# Mutating an antibody Fv against a Bacillus PRD domain-containing protein

The target was a PRD domain-containing protein from an unclassified Bacillus: MNRDDLNERLRVLQFSNTITAEAAQITVKAYGHLTATLSREDILQGEMLFTHLPMALSRLASGENIENPPAQVLQEALNAGYADEARNEVSYIEEQWGRALPDAEKGYLMIHYSLVFQVNTGGETG

The starting Fv, numbered sequentially along each chain: VH: QVQLQQSGAELVKPGASVKLSCKASGYNFKYVDINWVRQRPEQGLEWIGWILLSSTLPQYNEKFKGKATLTTDTSSSTAYMQLSRLTSEDSAVYFCAREQRYYYFDYWGQGTLVTVSA VL: DIVMTQSPATLSVTPGDRVSLSCRASQSNFLGVHWYQQKSHESPRLLIKYSNILESGIPSRFSGSGSGSDFTLSINSVEPEDVGVYYCQNTLNFITTFGAGTKLELK

Backbone model:
Amino acid sequence: MNRDDLNERLRVLQFSNTITAEAAQITVKAYGHLTATLSREDILQGEMLFTHLPMALSRLASGENIENPPAQVLQEALNAGYADEARNEVSYIEEQWGRALPDAEKGYLMIHYSLVFQVNTGGETG
Amino acid sequence: QVQLQQSGAELVKPGASVKLSCKASGYNFKYVDINWVRQRPEQGLEWIGWILLSSTLPQYNEKFKGKATLTTDTSSSTAYMQLSRLTSEDSAVYFCAREQRYYYFDYWGQGTLVTVSA
Amino acid sequence: DIVMTQSPATLSVTPGDRVSLSCRASQSNFLGVHWYQQKSHESPRLLIKYSNILESGIPSRFSGSGSGSDFTLSINSVEPEDVGVYYCQNTLNFITTFGAGTKLELK
């Protein structure tokens, strides 16, 4: 996923009122933060992460809650060796959002970021 | 009660198009993906693509690009799949299935039989 | 794209047998695989999610195991109602792939 792919996806989601303008803006910043962290101009296998993130922020704006991810899946993500990097990206999102994310949304973002870090930093090729 | 109700069987000629529907009920439809799956006679399951029910954002299996077109009507909670330029190889049962951010399909429609015959 | 390879293609068993169905993914991820049962003339039914988590309402004789690229669905005592085709599924970056299926039949 490159910057143009991201912008087109966010445009479609905004046009359908699936995400808010604020969620789109924060997602662009999160993408830029991740590309800088990885020293990459594109994100391998980033489509799932950068679709779920603006939808998560839009749920929070509307007050919707979700169930926690399965504990075993979250533990596998944390054990993949990228927990600190993923936590740093989630903290950046919380700074841009201006408040903490609920545990369920944070858990899913930790899973998605861990997968993306694994693919983009020379973990097992996925 | 969660339900995915699919449209009835279709008998069509080669070269025609058909539009199948999948009406969702019994749950909150926001941020729900509807996936489409083909099963040809005596064959396995083939993923066609998904569409976010609240938007016009589809994703396709490359094999089905140009064959299948996914759309939604959010006011009626209905997903549609149009199959174009039908051939006998398109004769199959077509399922819709729900995915709600968990990467698995927890509810399935009953399937729609499409028969392409000269 | 991920290739999902299931074996055996067909398994003939006697009620009470313990059976194992194999699924191998061409690429691994820690989200694993999901397992479905399809009985004759029915829609698929979710059995197991994330390789080893049993779906609510599914009998405890079903279990899943495996990690990386190799996964197993086990039935510890087959019942006549278990006849059908079993599919494994993976989703990676929104792309969903099913295995070709394992047909379970009784002798």

Every structure here was modeled, so read each effect on binding as a prediction rather than a measurement.

## Light-chain N93H

Light-chain Asn93, in CDR-L3, lay against target Gln45 and Glu47 and hydrogen-bonded to Glu47 and the backbone of Glu47 and Met48. The predicted effect of N93H on binding was strongly detrimental, so the parent sequence, meaning the best design so far, stayed unchanged. Histidine reached only Gln45, touching it and bonding to its backbone. The ring probably could not reproduce the small amide's bonding geometry.

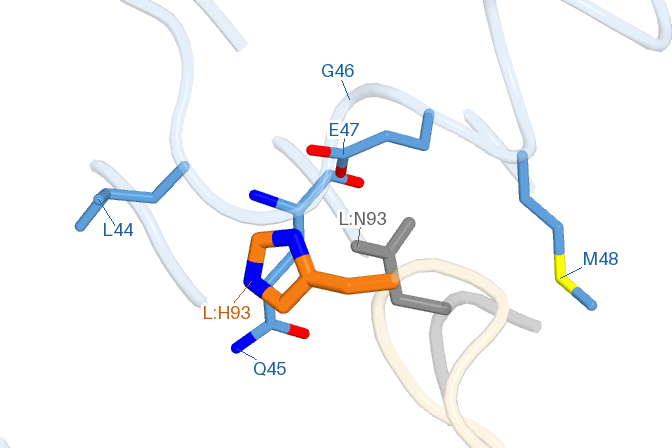
Light-chain N93H beside target Leu44 through Met48, with the old side chain gray, the new one orange and target residues blue. Only one of the repeated predictions is pictured each time, with dashes for its possible hydrogen bonds; the discussion ignores those that don't recur across predictions.

## Heavy-chain N28T + S55D

Heavy-chain Asn28 (CDR-H1) hydrogen-bonded to target Glu64, while Ser55 (CDR-H2) grazed target Leu13, Ser16 and Thr18. This variant was predicted to bind more loosely than the parent sequence and was dropped. Asp55 gained a salt bridge to target Arg9 and contact with Leu13, but Thr28 found no steady partner and heavy-chain Leu57 left Leu13. The losses may have outweighed the gains, though neither mutation was tested alone.

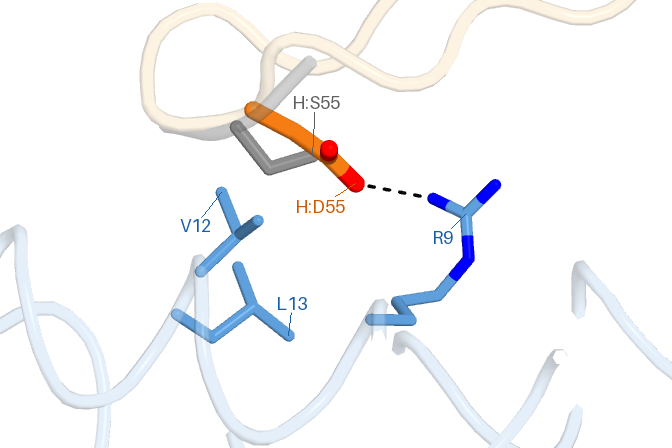
Heavy-chain S55D near target Arg9, Val12 and Leu13, with the old binder overlaid on the new pose.

## Heavy-chain D33F

Heavy-chain Asp33, in CDR-H1, had no consistent contact with the target. The D33F change increased predicted affinity and entered the parent sequence. Phenylalanine settled against the target's helical His52 and Met55, likely helping by replacing an idle charge with a ring that could cover those side chains.

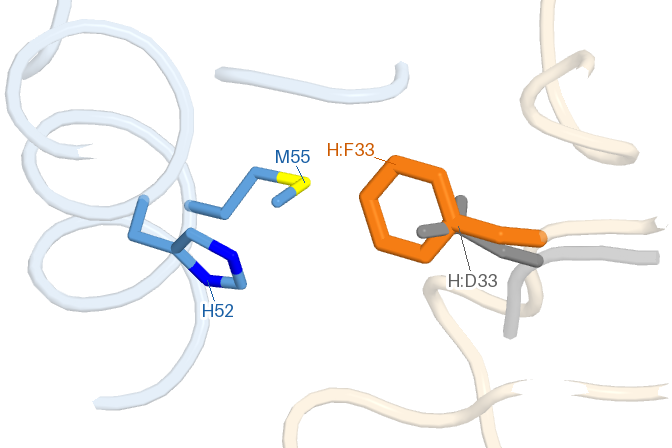
Heavy-chain D33F with target His52 and Met55.

## Light-chain N29I

Light-chain Asn29, in CDR-L1, only brushed target Leu115. The computed effect of N29I was sharply unfavorable, and it was discarded. Isoleucine made no lasting target contact. Despite new heavy-chain contacts elsewhere, light-chain Asn93 lost its hydrogen bonds to target Glu47, suggesting that Asn29 helped hold the neighboring loops in shape.

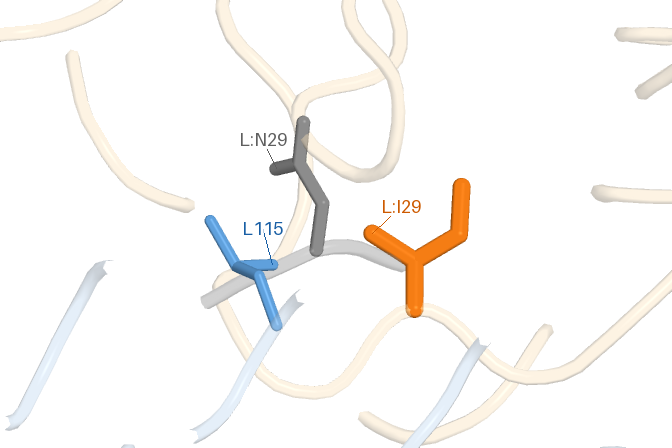
Light-chain N29I with target Leu115.

## Light-chain L31W + F94D

Light-chain Leu31 (CDR-L1) skimmed target Val73 and Ile111, and Phe94 (CDR-L3) rested on target Glu47, Met48, Thr51 and His52. Modeled binding was on par with the parent sequence, which was retained. Trp31 spread across target Val73, Tyr108, Ile111 and His112, while Asp94 kept only Met48. Burial gained at one site may have offset burial lost at the other.

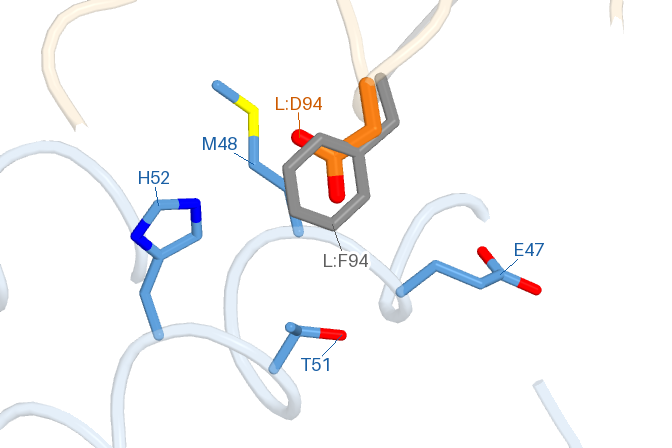
Light-chain F94D with target Glu47, Met48, Thr51 and His52.

## Heavy-chain Y31L + S54A

Heavy-chain Tyr31 (CDR-H1) covered target Thr18, Met55 and Arg59, and Ser54 (CDR-H2) hydrogen-bonded to Thr18. Together, these mutations greatly decreased predicted affinity and were rejected. Leu31 held only Met55, and Ala54, lacking a hydroxyl, lost the bond. Shrinking the aromatic footprint plausibly hurt, but the pairing left the blame unassigned.

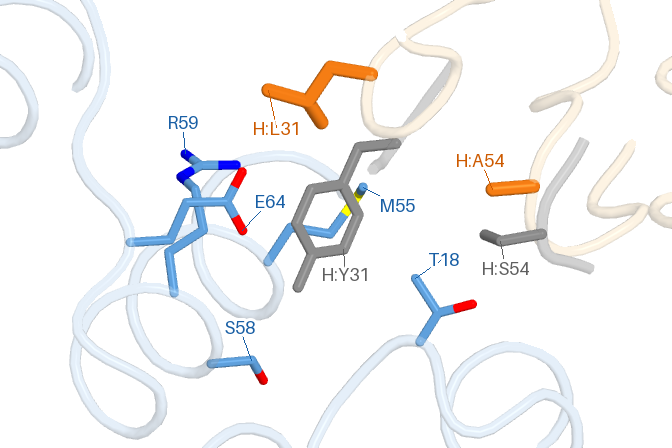
Heavy-chain Y31L + S54A with target Thr18, Met55, Ser58, Arg59 and Glu64.

## Heavy-chain R101D

Heavy-chain Arg101, in CDR-H3, leaned on target Ile66 and sat near the like-charged Arg59. The predicted effect of R101D was neutral, so it was not kept. Aspartate formed a salt bridge with Arg59, hydrogen-bonded to target His52 and touched Met55. The cost of stripping water from a carboxylate, plus the lost Ile66 contact, may have canceled those gains.

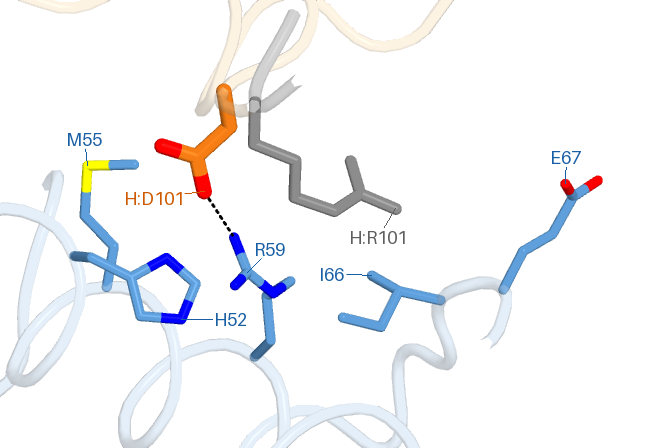
Heavy-chain R101D with target His52, Met55, Arg59, Ile66 and Glu67.

## Heavy-chain R101H + light-chain T91Y

Heavy-chain Arg101 still sat by target Arg59 and Ile66, while light-chain Thr91 (CDR-L3) hardly reached target Met48. This variant was expected to bind more tightly and became the parent sequence. Tyr91 pressed against Met48, and His101 lightly touched target Tyr108 without the charge repulsion. Either better methionine coverage or electrostatic relief could have contributed, although removing that repulsion with aspartate had brought no net gain.

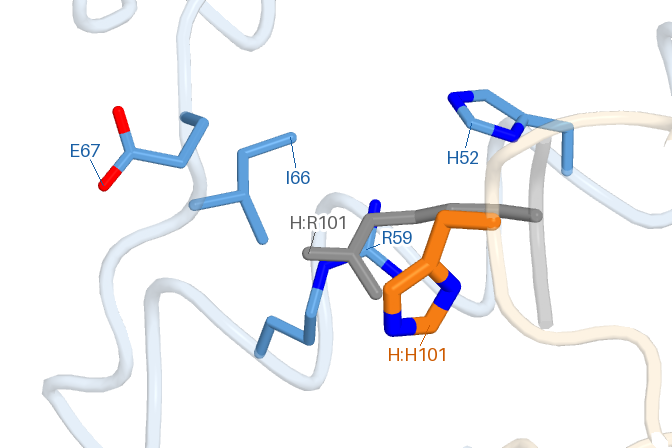
Heavy-chain R101H with target His52, Arg59, Ile66 and Glu67.

## Light-chain Y91F

Light-chain Tyr91 now rested on target Met48. The Y91F change left predicted affinity about the same, and tyrosine stayed. Phenylalanine preserved the contact, suggesting that the hydroxyl added little to what the ring provided.

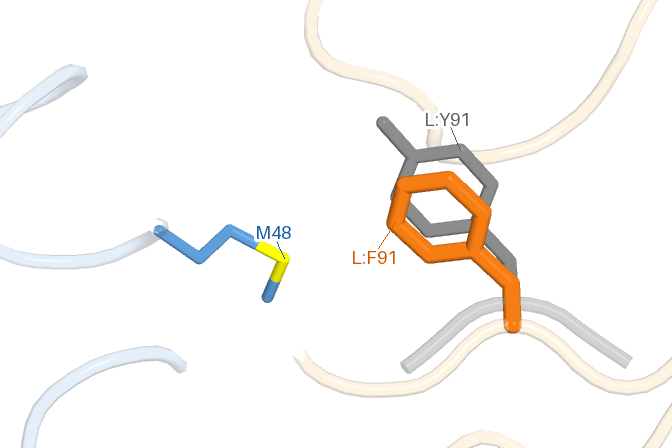
Light-chain Y91F with target Met48.

## Heavy-chain S54Y

Heavy-chain Ser54 hydrogen-bonded to Thr18, in a target loop. The modeled effect of S54Y was neutral, and serine was retained. Tyrosine lost the bond and merely grazed target Ser16 and Thr18. The bond therefore looked dispensable, hinting that Y31L had been the costlier half of the earlier pair.

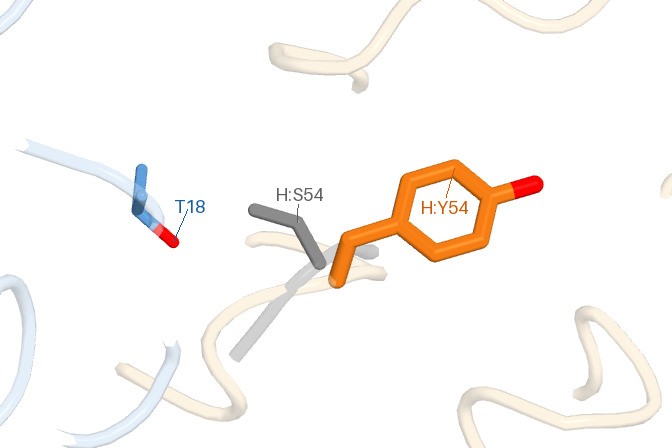
Heavy-chain S54Y with target Thr18.

## Light-chain F30Y

Light-chain Phe30, in CDR-L1, nestled among the target's helical Glu76, Ala77, Ala80, Ser114, Leu115 and Gln118. F30Y was predicted to bind about as well as the parent sequence and was not adopted. Tyrosine kept all but Gln118 and added a hydrogen bond to the Leu115 backbone. That bond perhaps only replaced one with water, leaving the ring to do the work.

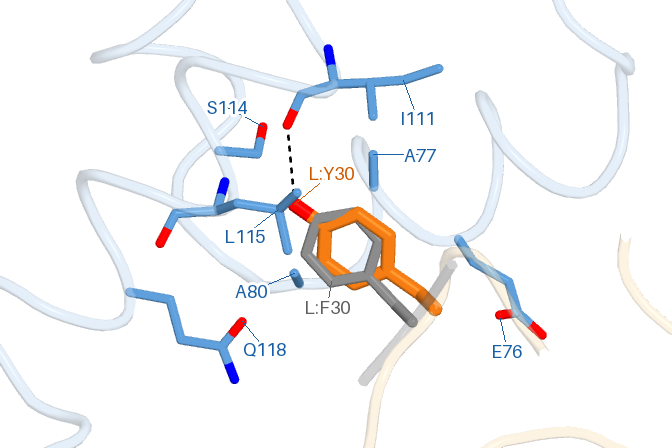
Light-chain F30Y with target Glu76, Ala77, Ala80, Ile111, Ser114, Leu115 and Gln118.

## Heavy-chain H101D + light-chain F94D

Heavy-chain His101 lightly contacted target Tyr108, and light-chain Phe94 lay over target Glu47, Met48 and Thr51. The pair decreased computed affinity and was set aside. Asp101 hydrogen-bonded to target His52 and His112, and Asp94 to the backbone of Gln45 and Gly46. However, Asp94 sat near the negative Glu47, light-chain Tyr91 left Met48, and Asn93 lost its bond to the Glu47 backbone. Each aspartate had appeared in a neutral variant before, so the harm probably depended on the combination or the changed background.

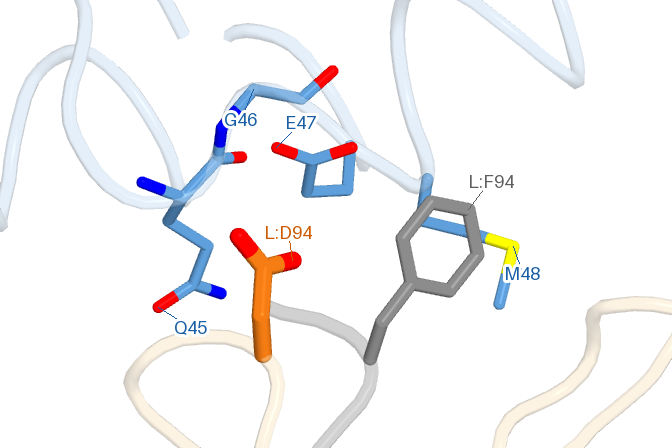
Light-chain F94D near target Gln45 through Met48, with the old binder overlaid on the new pose.

## Light-chain N93L

In the parent sequence, light-chain Asn93 touched target Gln45 and bonded to Glu47 and the Glu47–Met48 backbone. The predicted effect of N93L was severely detrimental, and it was dropped. Leucine contacted target Val119 instead, and light-chain Tyr91 lost Met48. Although similar to asparagine in size, leucine has no polar side-chain atoms, which likely left those target groups unpartnered.

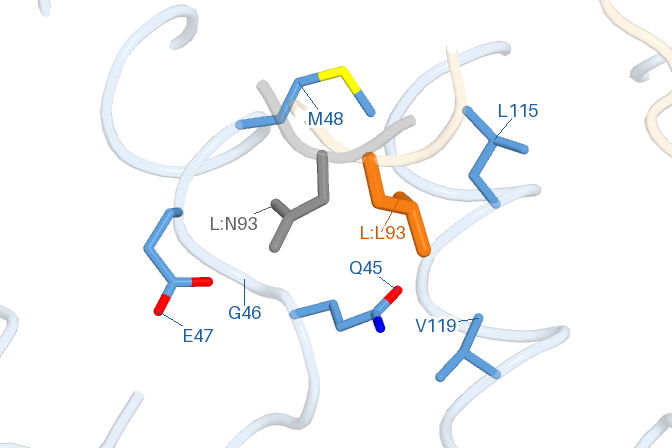
Light-chain N93L with target Gln45 through Met48, Leu115 and Val119.

## Light-chain N93I

This mutation replaced the same asparagine, bonded to target Glu47 and Met48, with a branched side chain. The variant was modeled as far looser than the parent sequence and was discarded. Ile93 made only a backbone hydrogen bond to target Gln45, and surrounding contacts shifted. As with histidine and leucine, losing the amide's bonds was the likely cause.

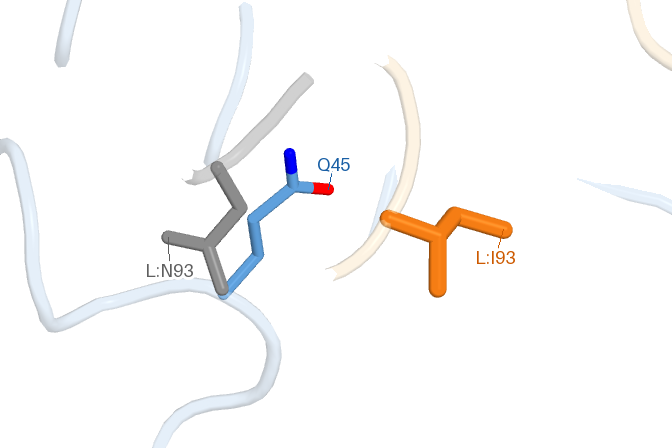
Light-chain N93I near target Gln45, with the old binder overlaid on the new pose.

## Heavy-chain E99N

Heavy-chain Glu99, in CDR-H3, had no steady target partner. The E99N change increased predicted affinity and was carried forward. Asparagine made no steady contact either, so direct interactions could not explain the gain. Nearby, heavy-chain His101 settled onto target Ile66 and Tyr108, and Tyr103 reached Ile111, so removing the charge may have let the loop seat better.

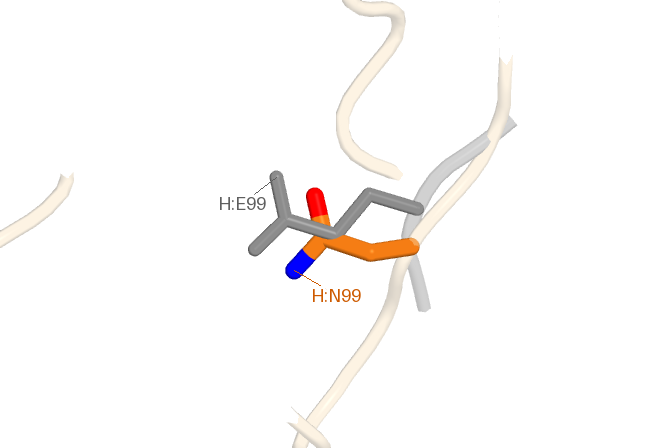
Heavy-chain E99N, with no target residue close enough to be drawn.

## The resulting design

The best design combined heavy-chain D33F + E99N + R101H with light-chain T91Y. It was predicted to bind far better than the starting Fv, with a confidently modeled interface.

Its sequence: VH: QVQLQQSGAELVKPGASVKLSCKASGYNFKYVFINWVRQRPEQGLEWIGWILLSSTLPQYNEKFKGKATLTTDTSSSTAYMQLSRLTSEDSAVYFCARNQHYYYFDYWGQGTLVTVSA VL: DIVMTQSPATLSVTPGDRVSLSCRASQSNFLGVHWYQQKSHESPRLLIKYSNILESGIPSRFSGSGSGSDFTLSINSVEPEDVGVYYCQNYLNFITTFGAGTKLELK

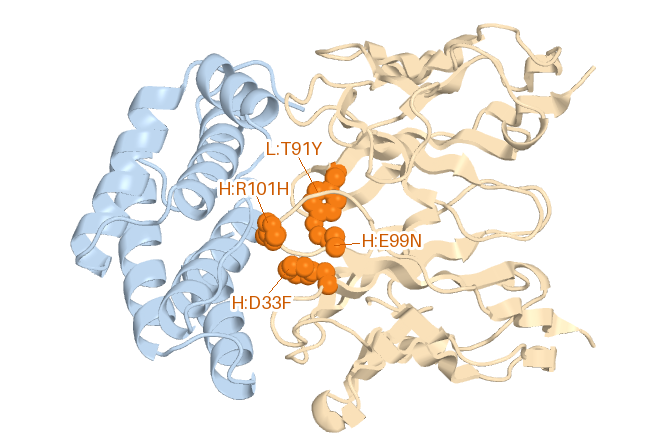
The final complex, with the target pale blue, the binder pale orange and side chains that differ from the start shown as orange spheres.

## What this target wants from a binder

The predictions favored aromatic side chains along the target helix bearing Met48, His52 and Met55: heavy-chain Tyr31, Phe33 and Tyr103, light-chain Phe94, and tyrosine or phenylalanine at light-chain 91. Either of those rings also suited light-chain 30, against target Ala77, Ala80 and Leu115.

The clearest polar preference was light-chain Asn93, bonded to target Glu47 and the adjacent backbone. Light-chain Asn29 appeared to matter indirectly, whereas heavy-chain 54 tolerated tyrosine in place of serine. In CDR-H3, the models favored uncharged Asn99 and accommodated His101.

The predictions argued against replacing light-chain Asn93, putting isoleucine at light-chain 29, or shrinking heavy-chain Tyr31 and Ser54 together. They also gave little reason to add aspartates for new salt bridges, since no variant that did so improved modeled binding.